Interviewer: What chemical problem does this site pose?

Designer: On this D,D-heptose 1,7-bisphosphate phosphatase from Bacillota, nonpolar side chains lie among charged groups and exposed backbone. A binder has to cover the former while compensating the latter for any water it displaces. All structures and binding effects here come from computation rather than measurement.

Interviewer: The target sequence is: MKVAFLDRDGTINLDYPDMDWKNVENPILLDGAITGMKLLNNQGFEIIIVSNQYIIGEGVITFEQFNSFHNQLLEVLAINNIRVLDSFICPHSRTDNCECCKPKTGLILQAIEKYPHIDLSESIMCGDSVSDLKCAKTMGLKFYGIDFGENAIKDLSCLPTLVR

The starting 72-residue minibinder, our first parent, is: QSPPLSPKLEKNMEEYMDSEAEKKGPKSKEEVDKLIEQFANYFNNFGLSEAAKEQLKKLMEKVKKKMEKKLQ

The two are predicted to dock like this:
Amino acid sequence: MKVAFLDRDGTINLDYPDMDWKNVENPILLDGAITGMKLLNNQGFEIIIVSNQYIIGEGVITFEQFNSFHNQLLEVLAINNIRVLDSFICPHSRTDNCECCKPKTGLILQAIEKYPHIDLSESIMCGDSVSDLKCAKTMGLKFYGIDFGENAIKDLSCLPTLVR
Amino acid sequence: QSPPLSPKLEKNMEEYMDSEAEKKGPKSKEEVDKLIEQFANYFNNFGLSEAAKEQLKKLMEKVKKKMEKKLQ
Repeated sequence: MKVAFLDRDGTINLDYPDMDWKNVENPILLDGAITGMKLLNNQGFEIIIVSNQYIIGEGVITFEQFNSFHNQLLEVLAINNIRVLDSFICPHSRTDNCECCKPKTGLILQAIEKYPHIDLSESIMCGDSVSDLKCAKTMGLKFYGIDFGENAIKDLSCLPTLVR
Repeated sequence: QSPPLSPKLEKNMEEYMDSEAEKKGPKSKEEVDKLIEQFANYFNNFGLSEAAKEQLKKLMEKVKKKMEKKLQ
């Protein structure tokens, strides 16, 4: 099974400054996100979302606010015939010294434990931050950065593994 | 050696479960057990150490006892 491990904020949907998240109700998808995710599914990739959500542990948002936003995102994706296999979330504050907050690899390891047939050599990771790049590097995942890094792409529709 | 739940994160989890329990208003021990199972499934997708998972089990038992007390 090959997987596209996707960061959420700044990769799939619009990101915000930390304190603005308390007032954000609905996801706004980024250009190329729907197109790219459809193509990933059509090319045989399962999609797994991996997201640092330290604003939960830091008290900016509640689990209920996170759940409402995340479920709305999943609904928009499902309406567009995009299959998301699962999501793995780090809820810890940045000072909790957890093992799951990217660049640490705990979310990827959790995904492998739940889905032991994931083939990392055929899998990719995409994100908009250096923490995603470092996580991918440690796991040996091919990485594509949104507007940064060695394998920079403009948006998800630009992934070079996609055949039109 | 991943850390346990921080006090702030633990409080946020308990507040979520207490709020959901109030909204759902379980009326039997069976409905309480189902809701606790739903909480366990929900939190399985969050990165938690084994120590944090053990704390969460204790926290869910605390929430379970609160709901069962309201049935009496």

How would N45Q+F46A change the interaction?

Designer: It would weaken it greatly, by prediction. The binder's Asn45, ending helix 2, hydrogen-bonds to target Asp86, Ser87 and Ile89, while its loop neighbour Phe46 nestles against target Phe63, Phe66, Ile89 and Pro91. The variant has no reliable placement, and neither edit can be blamed alone.

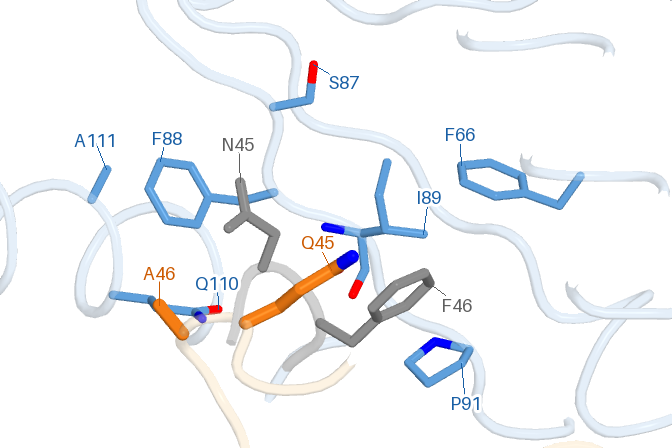
N45Q+F46A overlaid on the parent's pose, with old side chains gray, new ones orange, and target residues including Ser87 and Ile89 blue. Dashes in these pictures mark polar contacts in a single prediction; the description keeps to bonds found in a majority of the models.

Interviewer: Consider N12Y+M13W. Does it raise, lower or preserve binding?

Designer: It sharply lowers predicted binding. In binder helix 1, Asn12 hydrogen-bonds to the backbone of target Ile56 and Ile61, and Met13 touches target Phe63. Larger rings may crowd this patch, but no dependable pose emerges.

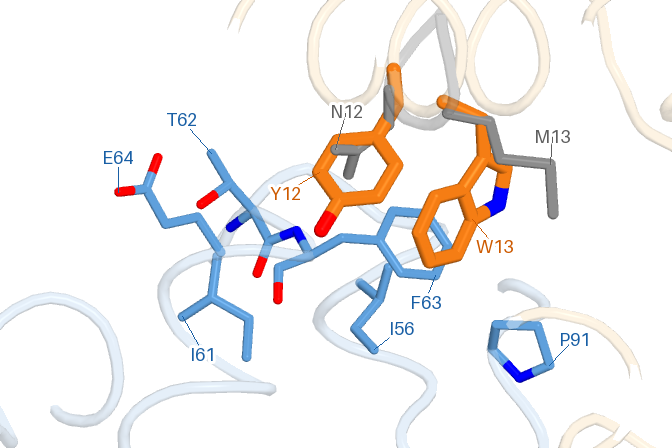
N12Y+M13W overlaid on the parent's pose, near target Ile56, Ile61 and Phe63.

Interviewer: If the parent acquires N45S, which way does binding move?

Designer: Downward, the model suggests. Serine may be too short to reproduce asparagine's bonds to target Asp86 and Ser87, though the variant's placement is uncertain.

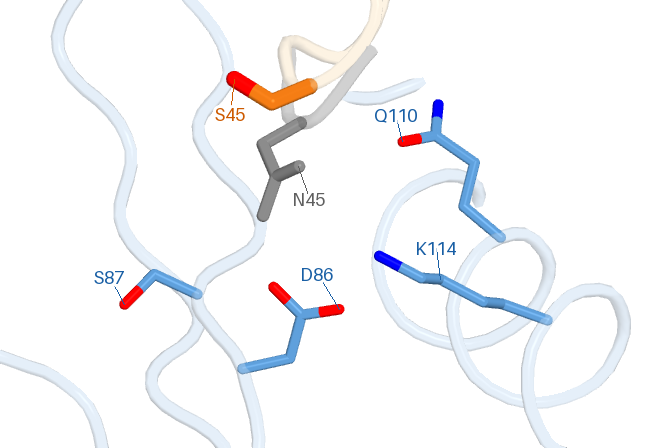
N45S beside target Asp86 and Ser87.

Interviewer: Describe how the F46L variant binds compared with the parent.

Designer: More weakly, as modelled. Leucine keeps target Phe63, Ile89 and Pro91 but misses Phe66, suggesting that the ring's reach matters. New contacts, including hydrogen bonds to target Gln110 and Glu64, apparently don't compensate.

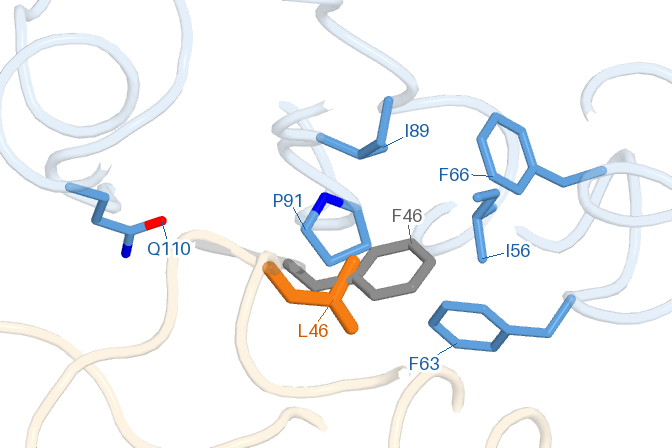
F46L among target Phe63, Phe66, Ile89 and Pro91.

Interviewer: Could F43M cost the binder some grip?

Designer: No, the predicted grip stays about the same. Phe43 in binder helix 2 rests against target Phe63, which methionine only grazes, so that ring seems dispensable. The parent stays.

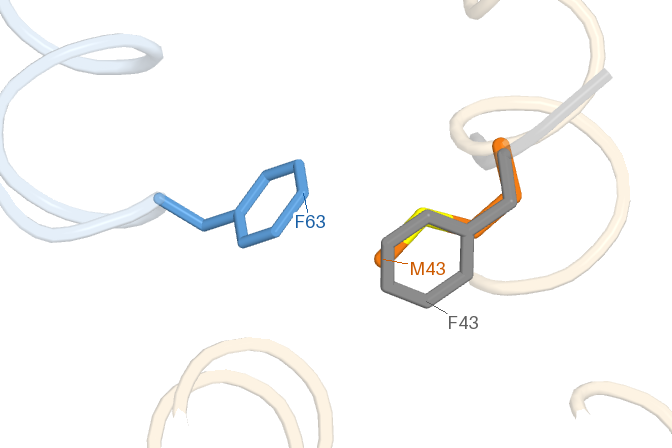
F43M beside target Phe63.

Interviewer: What does K8N+Y16K do to the strength of the complex?

Designer: It is predicted to weaken it severely. In binder helix 1, Lys8 only skims target residues 57 to 59, whereas Tyr16 lies against target Phe63 and Glu64. Losing that ring could matter, but the edits come together and yield no trustworthy pose.

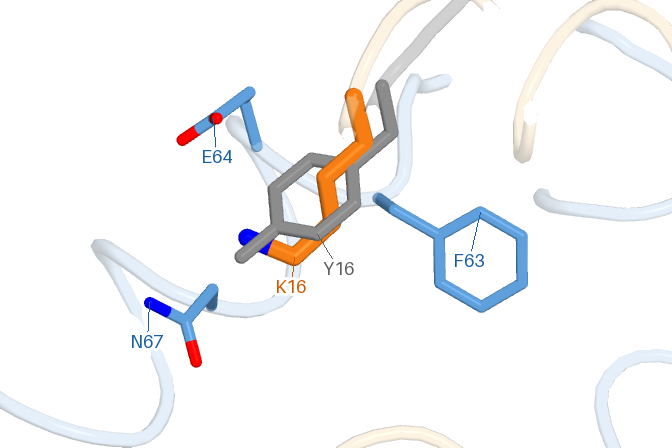
Y16K near target Phe63, Glu64 and Asn67.

Interviewer: How would K8N+L9W change the interaction?

Designer: The modelled interaction becomes far weaker. Leu9 in binder helix 1 fits against target Phe63, Pro91 and His92. Tryptophan may be too bulky there, though an unresolved pose and the accompanying edit leave that open.

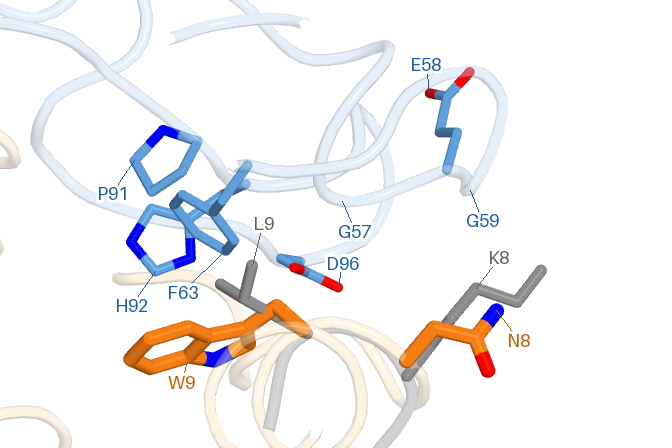
K8N+L9W overlaid on the parent's pose, near target Glu58, Phe63 and Pro91.

Interviewer: Does Y42T+G47R raise, lower or preserve binding?

Designer: It lowers computed binding steeply. Tyr42 in binder helix 2 contacts target Phe63 and Asn67, and the binder's loop residue Gly47 bonds through its backbone to target Ile89 and His92. Arginine might obstruct that close approach, but there is no credible pose to separate the edits.

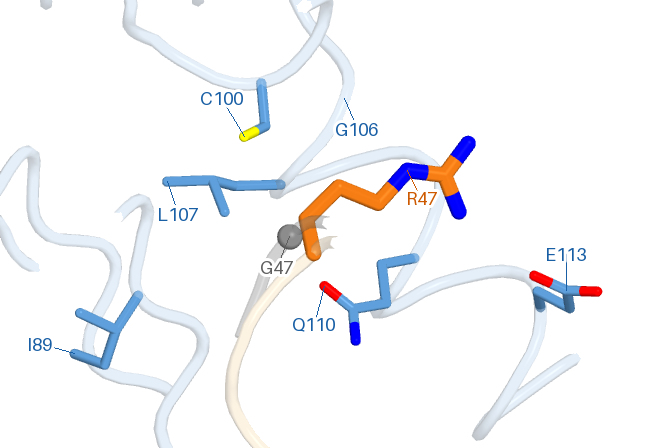
G47R near target Ile89, Leu107 and Gln110.

Interviewer: Suppose the parent acquires Y42L+N44S. Where does binding go?

Designer: Upward, in the prediction, and this becomes the parent. Binder Leu42 keeps target Asn67 but gives up Phe63, while binder Ser44 retains the backbone bond to target Gln110. These contacts don't explain the gain.

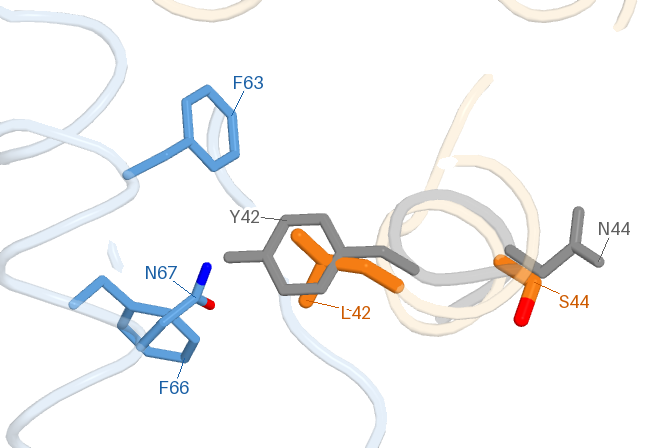
Y42L+N44S with target Phe63, Phe66 and Asn67.

Interviewer: How does the F46M variant compare with this parent?

Designer: It is expected to bind more weakly. Like leucine, methionine misses target Phe66. Backbone bonds to target Gln110 also disappear, although binder Asn45 gains contacts with target Phe88 and Lys114.

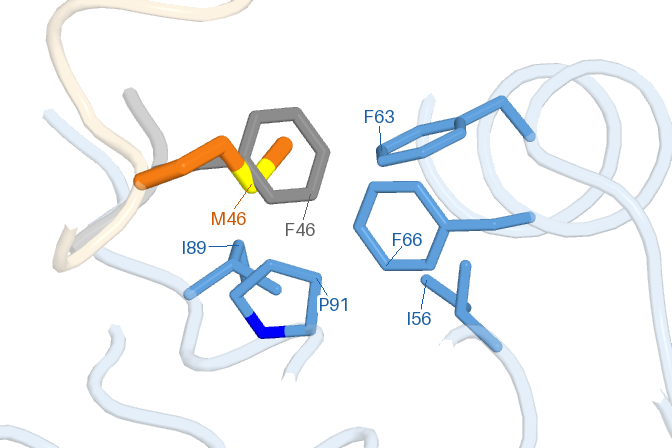
F46M among target Phe63, Phe66, Ile89 and Pro91.

Interviewer: Could K8N+L42H cost some grip?

Designer: Yes, the modelled grip loosens. Binder Lys8 leans on target Glu58 in this parent, and asparagine hardly reaches it. Binder His42 replaces packing against target Asn67 with a hydrogen bond. Either change could be responsible.

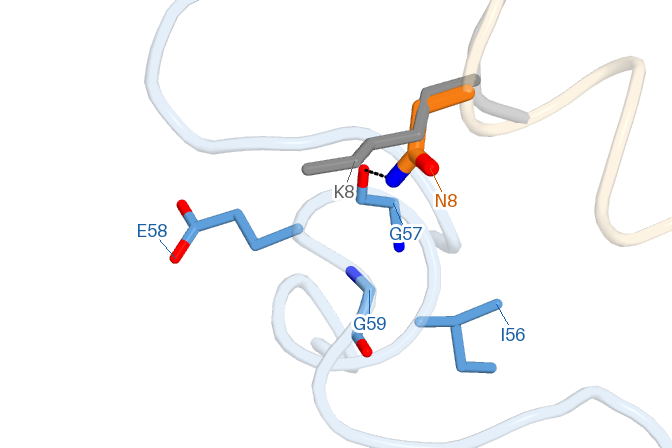
K8N beside target Gly57, Glu58 and Gly59.

Interviewer: What does K8T+F46I do to the complex?

Designer: It weakens it, by prediction. Binder Thr8 only brushes target Glu58, Ile46 fails to reach target Phe66, and the backbone bonds to target Gln110 go. That echoes the other Phe46 replacements, though neither edit is isolated.

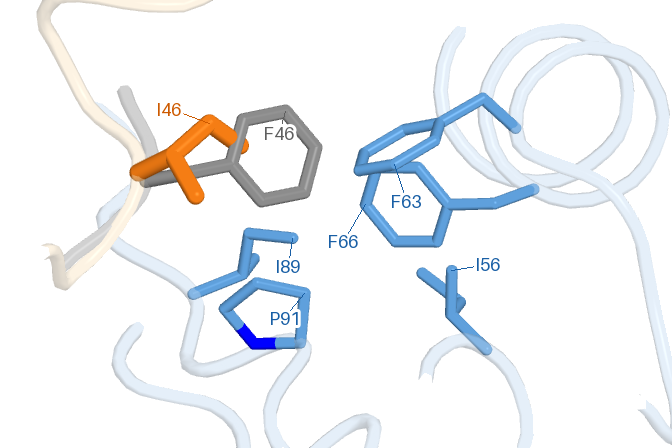
F46I among target Phe63, Phe66, Ile89 and Pro91.

Interviewer: How would F43I change the interaction?

Designer: It would greatly weaken the computed interaction. Isoleucine loses target Phe63, and binder Asn12 loses its bond to target Ile56. Since methionine is tolerated with little contact, I infer that branching near the backbone disturbs the binder's own packing.

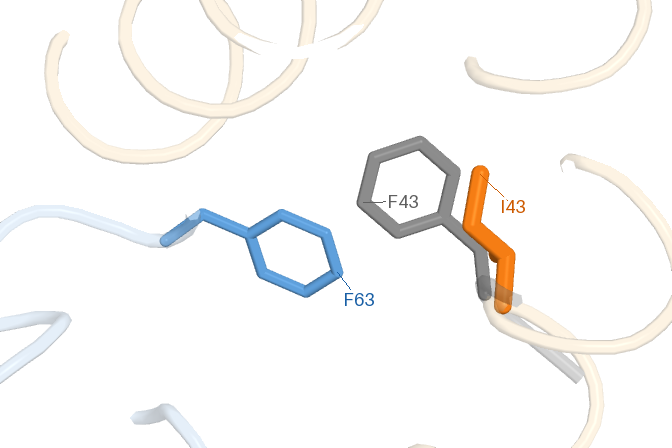
F43I beside target Phe63.

Interviewer: Consider N12Y alone. Does binding rise, fall or hold?

Designer: Predicted binding falls a long way. Asparagine here bonds to the backbone of target Ile56, Ile61 and Phe63. Tyrosine keeps the Ile61 bond but merely presses against the others, and contacts shift elsewhere. A compact amide seems better suited to this backbone.

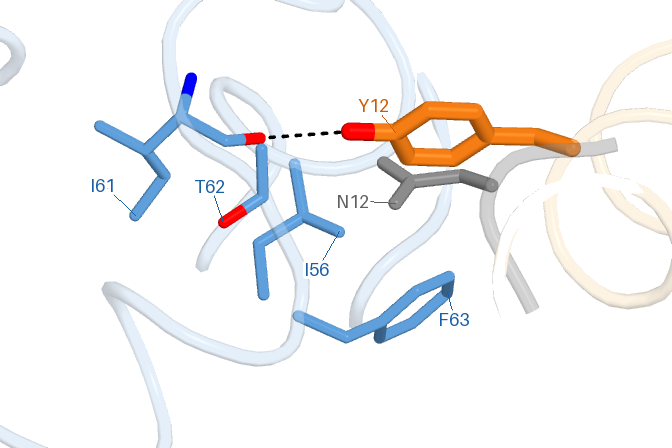
N12Y near target Ile56, Ile61 and Phe63.

Interviewer: With N45R+L48A, which direction would binding move?

Designer: Far downward, as modelled. Binder Arg45 keeps the backbone pairing with target Ile89 but loses the bonds to Asp86 and Ser87. In the binder's loop, Leu48 grazes target Pro91 and His92, whereas Ala48 meets target Gln110. The lost bonds are a plausible cause, consistent with N45S.

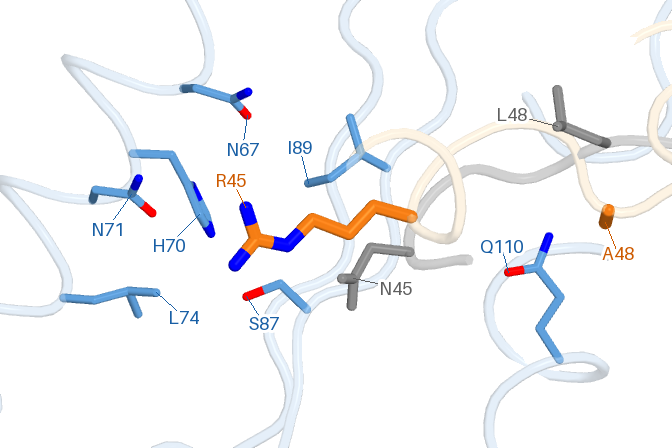
N45R+L48A with target Ser87, Ile89 and Gln110.

Interviewer: Describe how the L42F variant binds.

Designer: Much more tightly than the parent, by prediction, so it is carried forward. Phenylalanine keeps target Asn67 and regains Phe63. Tyrosine also reaches both, so the advantage may lie in a ring with no hydroxyl to accommodate.

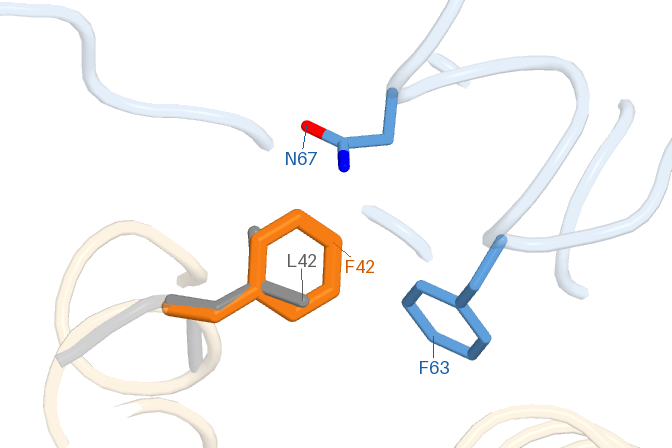
L42F beside target Phe63 and Asn67.

Interviewer: Could M13G+F46R cost the binder grip?

Designer: Yes, a great deal of its expected grip. Both original side chains cover target Phe63. Glycine can destabilize a helix, and arginine brings charge to a nonpolar patch, but the variant cannot be placed well enough to judge either explanation.

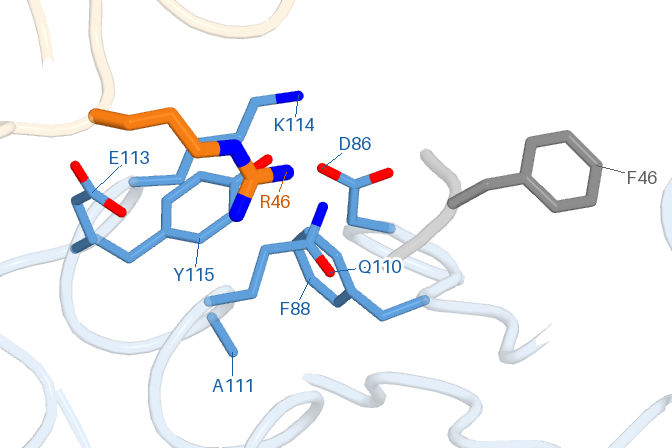
F46R overlaid on the parent's pose, with target Asp86, Phe88 and Gln110.

Interviewer: What does P3L+Y16F do to the strength of the complex?

Designer: It strengthens the modelled complex, and both edits are kept. In the binder's opening loop, Pro3 touches target Asn97 and Cys98, whereas Leu3 reaches target His92, Asp96 and Cys98. Binder Phe16 still covers target Phe63 and Glu64, giving up tyrosine's hydrogen bond to Asn67. Either edit could supply the gain.

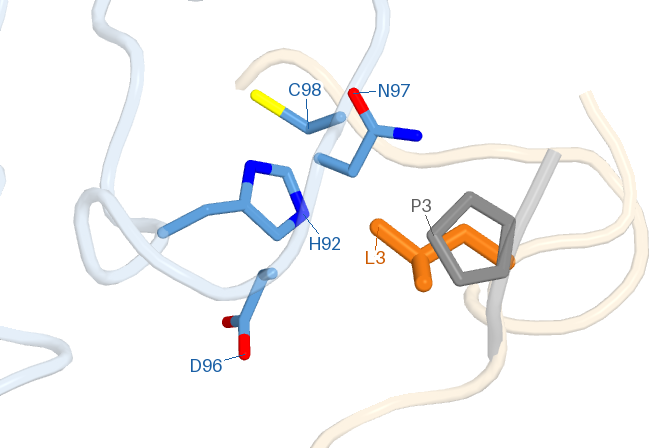
P3L near target His92, Asp96, Asn97 and Cys98.

Interviewer: Which design comes out best overall?

Designer: That one, with predicted binding far better than the start. It carries P3L+Y16F+Y42F+N44S, and its sequence is: QSLPLSPKLEKNMEEFMDSEAEKKGPKSKEEVDKLIEQFANFFSNFGLSEAAKEQLKKLMEKVKKKMEKKLQ

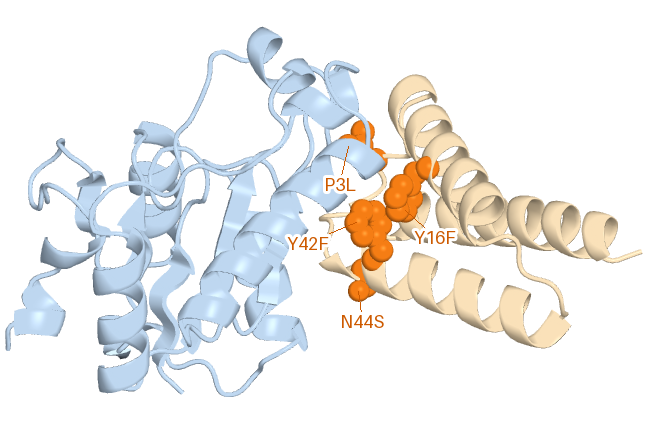
The final complex, with the target pale blue, the binder pale orange, and side chains that differ from the start as orange spheres.

Interviewer: So what does this target want from a binder?

Designer: The predictions favor a nonpolar surround for target Phe63, made from binder Leu9, Met13 and phenylalanines at 16, 42, 43 and 46. Phenylalanine clearly beats leucine at 42, and at 46 it reaches target Phe66 where aliphatic replacements fall short. They also favor asparagine at binder positions 12 and 45 for bonding to the target's backbone, with the binder's Gly47 lying close against target Ile89. Binder Leu3, Phe16 and Ser44 are supported only as parts of paired edits.

The predictions argue against replacing either asparagine or removing the ring at 46, and against isoleucine at 43, where methionine is tolerated. Extra bulk or charge in the nonpolar patch also looks unfavorable, though that evidence comes from combined edits.